A tyrosine in a loop, with a methionine on a nearby helix, marks the site at which this nanobody meets its target, a ferrous iron transporter FeoA-like domain-containing protein from an unclassified Helicobacter. All structures and effects described here are computational predictions, and real binding may differ.

Target sequence: MTLINAVHGKYYKIDKIDTKNQELINRFMSLGVYEGTVVTPAFETSLKQTYSVYIDGMQVALRRSEAKIIYIEEVVGEAVDNA

Starting nanobody: QVQLQESGGGLVQAGGSLRLSCVASGRGASTDNMVWFRQAPGKERKFVAAIFRRGTYFAESVKGRFTISRDNAKNTVHLQMNSLKPEDTAVYYCHSMVVREYRGYWGKGTQVTVSS

The predicted pose of the binder on its target:
Amino acid sequence: MTLINAVHGKYYKIDKIDTKNQELINRFMSLGVYEGTVVTPAFETSLKQTYSVYIDGMQVALRRSEAKIIYIEEVVGEAVDNA
Amino acid sequence: QVQLQESGGGLVQAGGSLRLSCVASGRGASTDNMVWFRQAPGKERKFVAAIFRRGTYFAESVKGRFTISRDNAKNTVHLQMNSLKPEDTAVYYCHSMVVREYRGYWGKGTQVTVSS
């Protein structure tokens, strides 16, 4: 699933970002939007115009086109993976 | 609490090489994801290279010159920097997001200076 499907009140880990656009990759990395980042929707996504998420306590606003290429997995409970 | 510590910085002539290390320690530390950034004086912090479970990524300006590797036994990531240019001069930071704590950690940085 991608970030556009994220449910407010849940936490997600970014699994991958599906783009080869180097400028977009650089921008995402600088915003902390990268594989392994934990995000949570700042608002209910039913309006679907802008996707705002919290990353490390800071609000980040994304366009729908950006949110569509950010693949996520739901974080369930406490998980620490050292494998 | 996780701690990240960079090392391996220094002064080098253009065309030279340096190998940076980022050691992750503390409860919940891992090298599953590690991102290197750099910041020149008066400039914004910029992405350099990343290593994730799925692969590695490089900023266009360092592709072909830098490589990145992980040593899981030592919770360490290495950034090998070859063919260094004066434009690579910056403080280099490592950053990792810790899922369990829902937050990221920054290292304190290591200075790299490339003279012409």

Numbering is sequential along each chain. Initially, target Tyr34 lies against binder Val35, Phe52, His95 and Met97, and target Met29 against binder Phe37, Phe47 and Phe52. Each variant changes the template, the best nanobody so far, and is compared with it.

## Positions 33 and 52

Changing asparagine 33 and phenylalanine 52 to lysine is predicted to render the binder far less potent. No reliable complex emerges. In the template, Asn33 only grazes the target, while Phe52 rests on target Met29, Tyr34 and Glu35, a partly nonpolar patch that may suit lysine poorly.

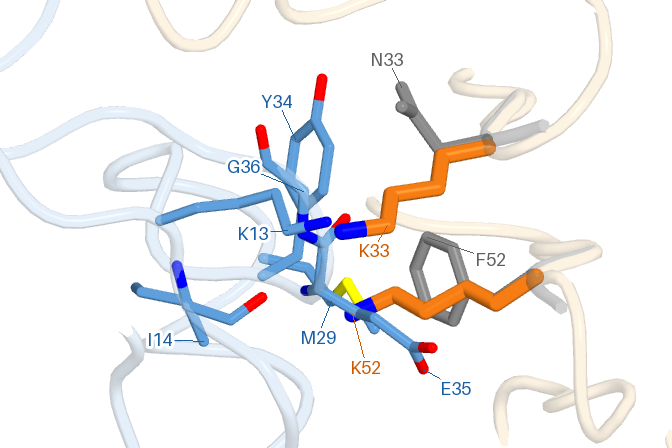
Lysines 33 and 52, overlaid on the template's pose near target Met29, Tyr34 and Glu35, with old side chains gray, new ones orange and target residues blue. Here and below, any dashes link polar atoms that lie close in one sampled model; a bond that most other predictions lack is treated as absent in the text.

## Positions 95 and 102

With histidine 95 to alanine and tyrosine 102 to asparagine, binding probably deteriorates sharply. The model finds no convincing arrangement. The changes remove two CDR3 rings: His95, which hydrogen-bonds to target Tyr34, and Tyr102, which covers target Tyr11, Val38 and Val75.

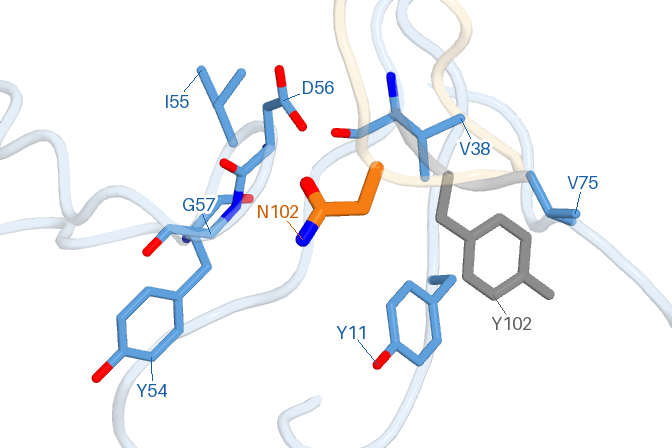
Tyrosine 102 to asparagine, overlaid on the template's pose near target Tyr11, Val38 and Val75.

## Positions 97 and 101

Once methionine 97 and glutamate 101 are changed to tyrosine, the nanobody is expected to bind much more tightly. Tyr97 keeps methionine's contacts with target Tyr34 and Thr37, adds packing on Val38, and hydrogen-bonds to the Val38 backbone and, through its own backbone, to Tyr34. Tyr101 reaches target Ala83, whereas glutamate had no steady partner. Packing combined with hydrogen bonding plausibly explains the gain, though the changes are not separated. This variant becomes the template.

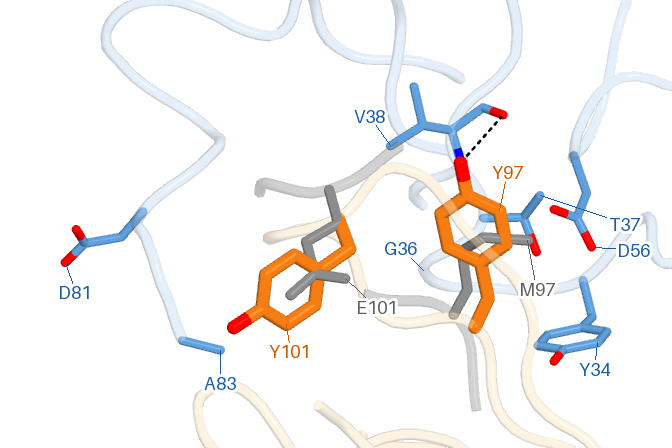
Tyrosines 97 and 101 with target Tyr34, Thr37, Val38 and Ala83.

## Positions 52 and 58

Changing phenylalanine 52 to lysine and phenylalanine 58 to glutamate severely compromises predicted affinity. No dependable pose results. Phe58 had hydrogen-bonded to target Gln22 through its backbone, which glutamate could also do, so losing the Phe52 ring beside target Met29 and Tyr34 seems the likelier cause.

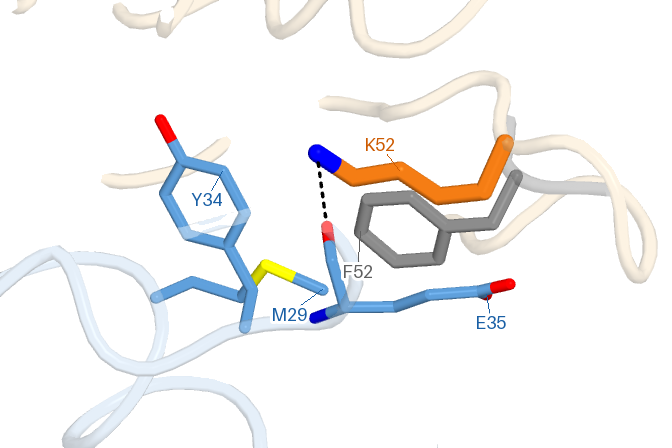
Phenylalanine 52 to lysine beside target Met29, Tyr34 and Glu35.

## Positions 97 and 102

The variant with tyrosine 97 to proline and tyrosine 102 to leucine is likely far looser than the template. Proline touches target Tyr34 and Gly36 but loses Thr37, Val38 and both hydrogen bonds, consistent with its lack of a hydroxyl or backbone NH. Leu102 retains target Tyr11 and Val38 but loses Ala79.

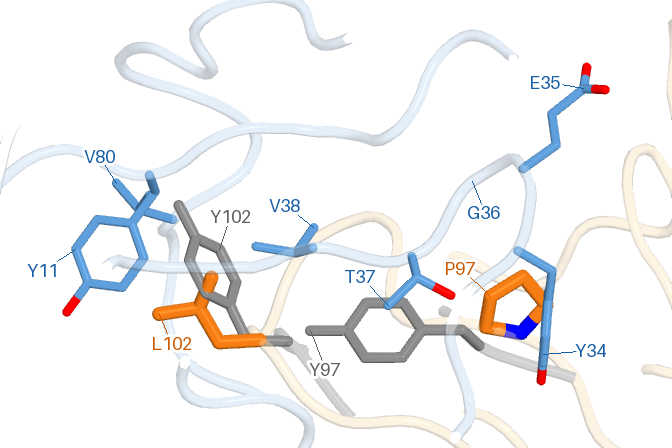
Proline 97 and leucine 102 with target Tyr11, Tyr34 and Val38.

## Positions 33 and 100

Asparagine 33 to serine with arginine 100 to proline is predicted to render the binder much less potent. Serine trades packing on target Tyr34 for a hydrogen bond to the Glu35 backbone, and position 100 remains peripheral. Contacts elsewhere are both gained and lost, leaving the size of the decline unexplained.

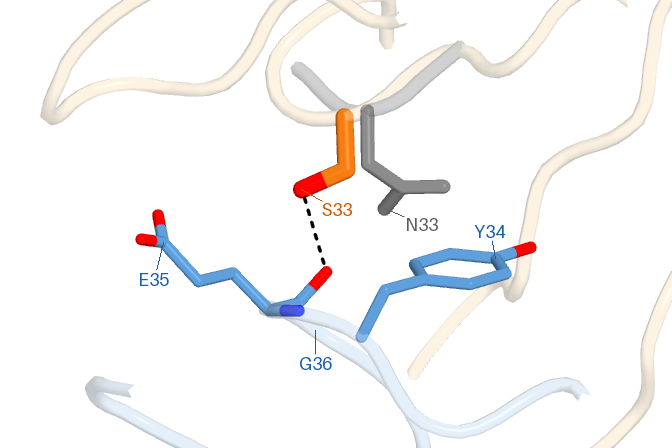
Asparagine 33 to serine beside target Tyr34, Glu35 and Gly36.

## Positions 57 and 96

When tyrosine 57 and serine 96 become alanine, binding probably deteriorates greatly. Tyr57 lay against target Ile25 and Met29, whereas alanine merely brushes Ile25. Position 96 stays marginal, suggesting that the cost lies in uncovering the hydrophobic helix face.

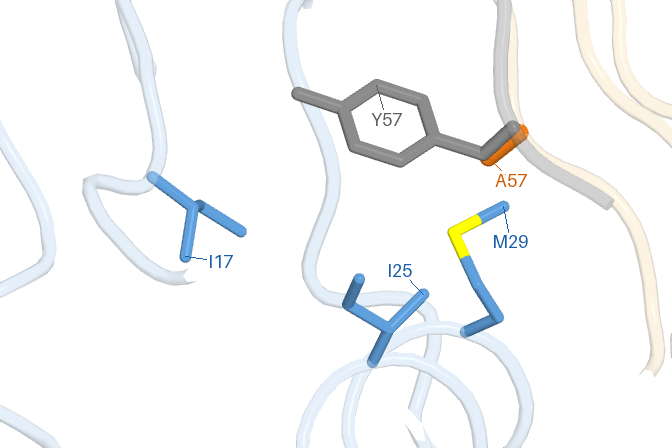
Tyrosine 57 to alanine near target Ile17, Ile25 and Met29.

## Positions 99 and 102

Once valine 99 and tyrosine 102 are changed to phenylalanine, the nanobody becomes a tighter binder in the prediction. Valine reached only target Val38, while Phe99 also spans Lys13, Val75 and Ala79. Phe102 loses target Ala79 but holds Tyr11 and Val38 without a hydroxyl. Broader nonpolar coverage may account for the improvement, and both changes enter the template.

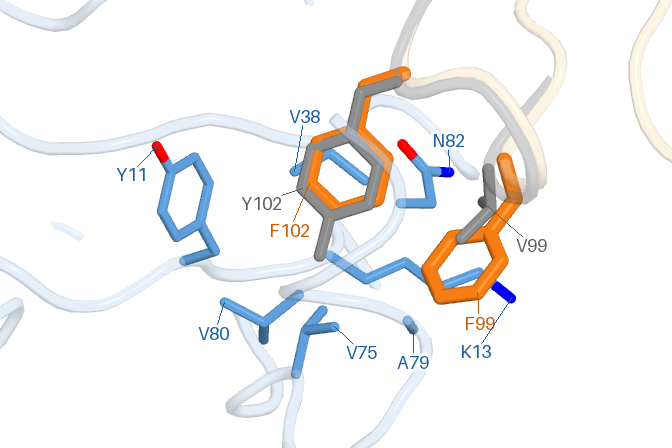
Phenylalanines 99 and 102 with target Tyr11, Lys13, Val38, Val75 and Ala79.

## Leucines at 97 and 102

Changing tyrosine 97 and phenylalanine 102 to leucine heavily compromises expected affinity. The complex is no longer predicted with confidence. Both rings had packed against target Val38, and hydrophobicity alone apparently cannot replace their shape and reach.

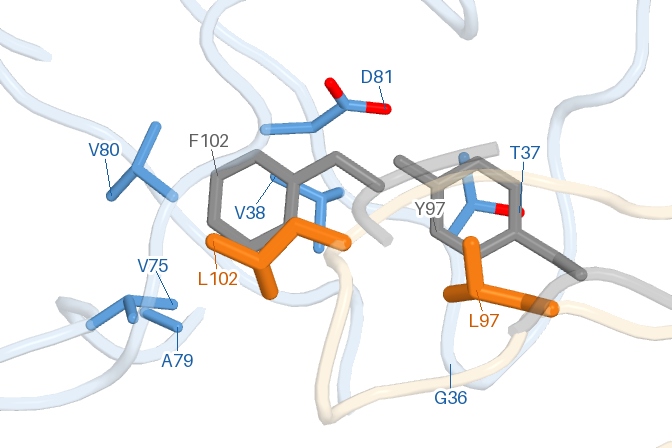
Leucines 97 and 102 near target Gly36, Thr37 and Val38.

## Positions 33 and 57

With asparagine 33 to tyrosine and tyrosine 57 to isoleucine, the binder is likely much looser than the template. Position 33 shifts from target Tyr34 to Glu35 and Gly36. Ile57 keeps target Ile25 but misses Met29, which binder Ala50 also releases, so thinner coverage of the methionine may contribute.

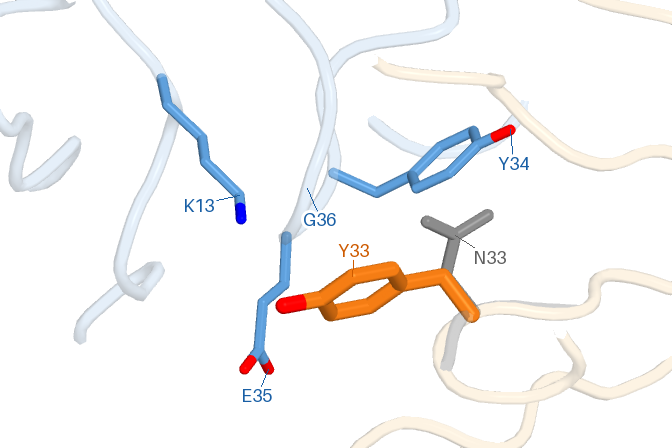
Asparagine 33 to tyrosine near target Tyr34, Glu35 and Gly36.

## Positions 102 and 104

Phenylalanine 102 to glycine with glycine 104 to glutamate should render the binder far less potent, according to the model. Gly102 abandons target Tyr11 and Val38. Glu104 preserves the backbone hydrogen bond to target Asp56 but brings a like charge beside it, probably adding repulsion to the lost packing.

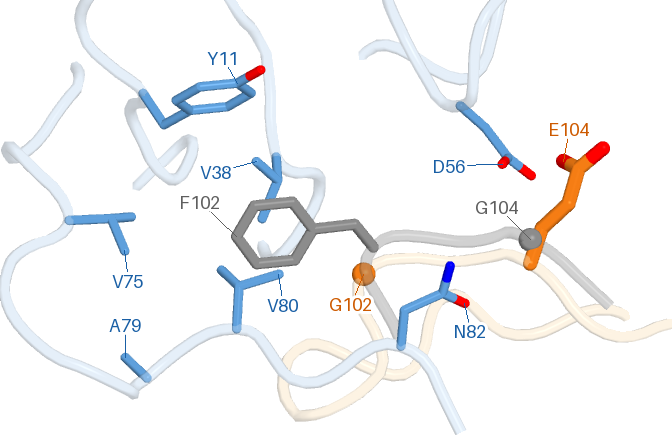
Glycine 102 and glutamate 104 with target Tyr11, Val38 and Asp56.

## Positions 59 and 102

For the variant with alanine 59 to glutamate and phenylalanine 102 to leucine, binding probably deteriorates. Position 59 hardly meets the target in either form. Leu102 keeps target Val38 but exchanges Tyr11 for Ala83, and binder Lys63 and Tyr57 lose target Gln22 and Ile25, respectively. Any of these losses could contribute.

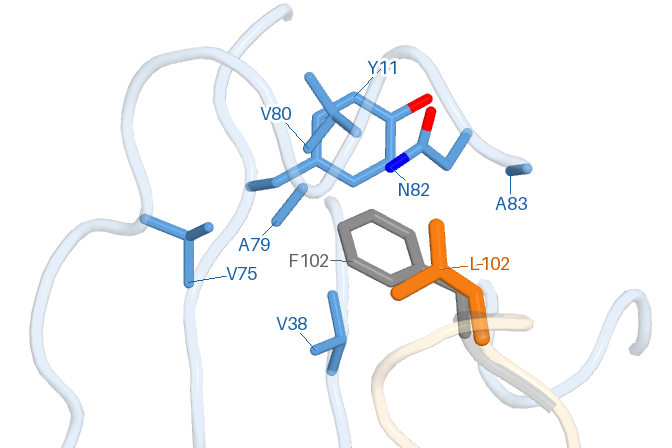
Phenylalanine 102 to leucine near target Tyr11, Val38 and Ala83.

## Proline 97 and arginine 102

Once tyrosine 97 becomes proline and phenylalanine 102 becomes arginine, the nanobody is modelled as a much weaker binder. Proline again gives up target Thr37, Val38 and the hydrogen bond to Tyr34. Arginine hydrogen-bonds to target Tyr11 but also leaves Val38, and this polar contact seemingly cannot compensate.

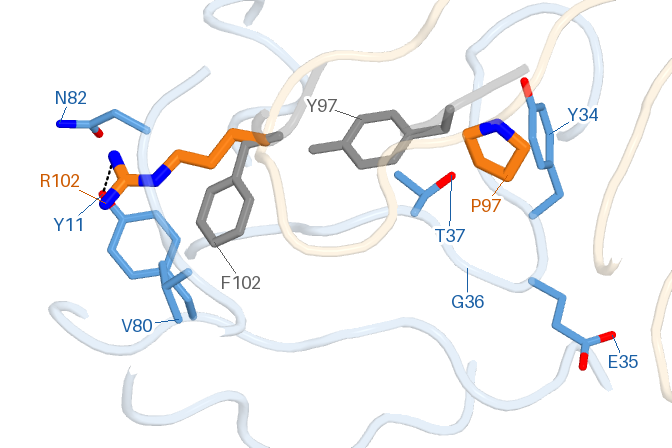
Proline 97 and arginine 102 with target Tyr11, Tyr34 and Thr37.

## Positions 33 and 54

Asparagine 33 to methionine with arginine 54 to tyrosine greatly compromises computed affinity. No credible pose remains. Asn33 had touched target Tyr34, while Arg54 bound target Asp15 through a salt bridge and a hydrogen bond to its backbone. Uncharged tyrosine cannot reproduce the salt bridge.

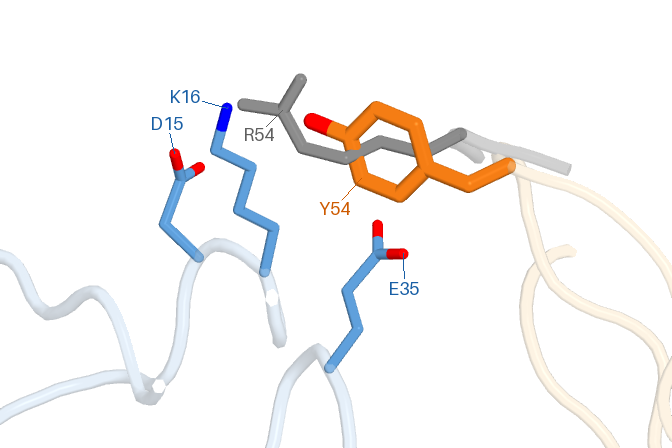
Arginine 54 to tyrosine beside target Asp15, Lys16 and Glu35.

## Positions 97 and 103

The variant with tyrosine 97 to glutamine and arginine 103 to asparagine is likely far looser than the template. Its placement is uncertain. Arg103 only skimmed target Asp56, so the more probable cause is losing the ring against target Tyr34, Thr37 and Val38.

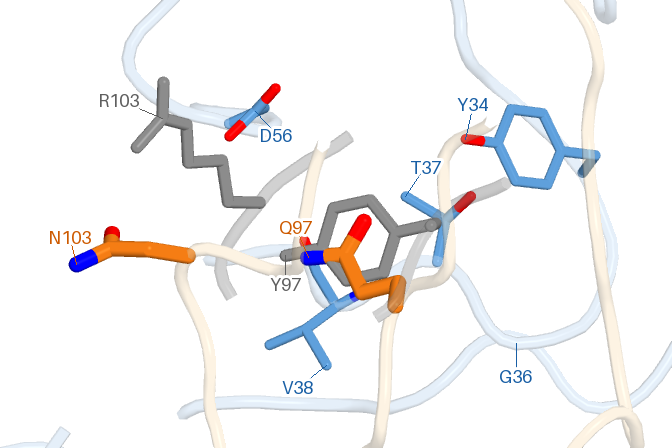
Glutamine 97 and asparagine 103 near target Tyr34, Val38 and Asp56.

## Alanine 97 and histidine 103

Tyrosine 97 to alanine with arginine 103 to histidine is expected to render the binder much less potent. Alanine retains only packing on target Tyr34, while histidine, like arginine, scarcely reaches target Asp56. This again suggests that position 97 needs bulk.

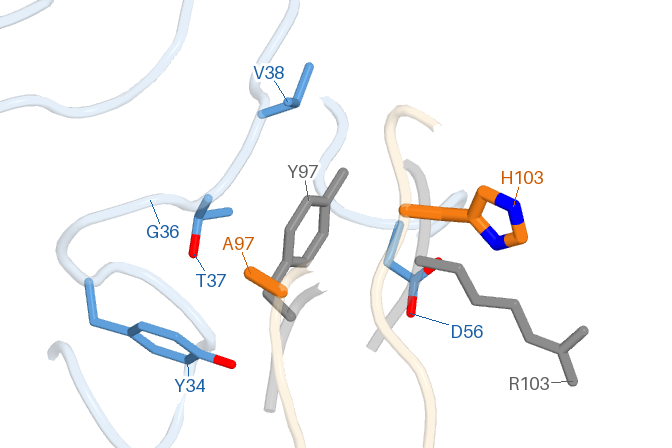
Alanine 97 and histidine 103 near target Tyr34, Val38 and Asp56.

## Positions 58 and 102

With phenylalanine 58 to tryptophan and phenylalanine 102 to leucine, binding probably deteriorates. Trp58 maintains the backbone hydrogen bond to target Gln22, although binder Lys63 loses its bond to that residue. Leu102 holds target Val38 but not Tyr11, which may favor an aromatic partner.

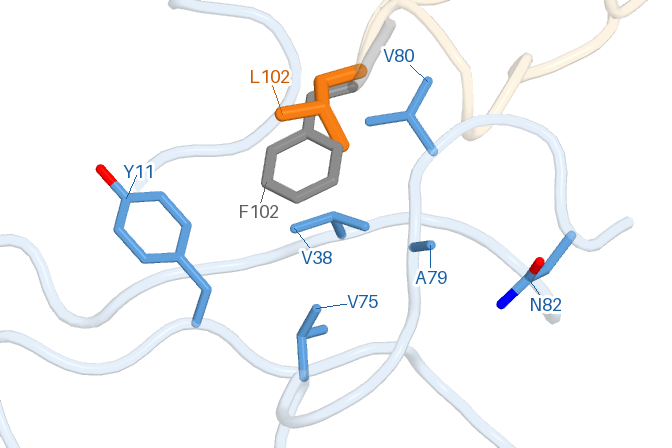
Phenylalanine 102 to leucine near target Tyr11 and Val38.

## What the target favors

The best design carries Tyr97, Phe99, Tyr101 and Phe102. It is predicted, with a confidently modelled interface, to bind far better than the starting nanobody.

Final nanobody: QVQLQESGGGLVQAGGSLRLSCVASGRGASTDNMVWFRQAPGKERKFVAAIFRRGTYFAESVKGRFTISRDNAKNTVHLQMNSLKPEDTAVYYCHSYVFRYFRGYWGKGTQVTVSS

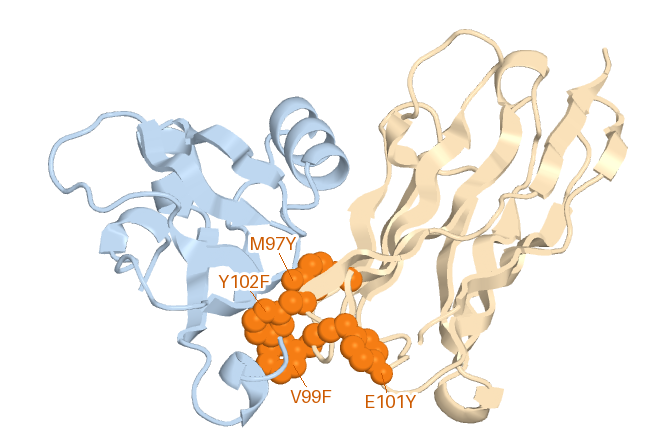
The final complex, with the target pale blue, the binder pale orange and changed side chains as orange spheres.

The predictions favor aromatic coverage of two patches. Around target Met29 and Tyr34, the binder uses Phe37, Phe47, Phe52 and Tyr57, with His95 hydrogen-bonding to the tyrosine. Around target Val38, they favor tyrosine at binder position 97, a broad nonpolar ring at 99, and a ring at 102 that also reaches target Tyr11. Tyr101 has no steady contact in the final complex, so its role is uncertain.

Polar anchors complete the interface: binder Arg54 pairs with target Asp15, binder Lys63 and the Phe58 backbone with target Gln22, and the binder Gly104 backbone with target Asp56. Because changes came in pairs, individual effects remain inferences, but the predictions argue against replacing interface rings with small, aliphatic or polar side chains, removing the positive charge at 54, or placing an acid beside target Asp56.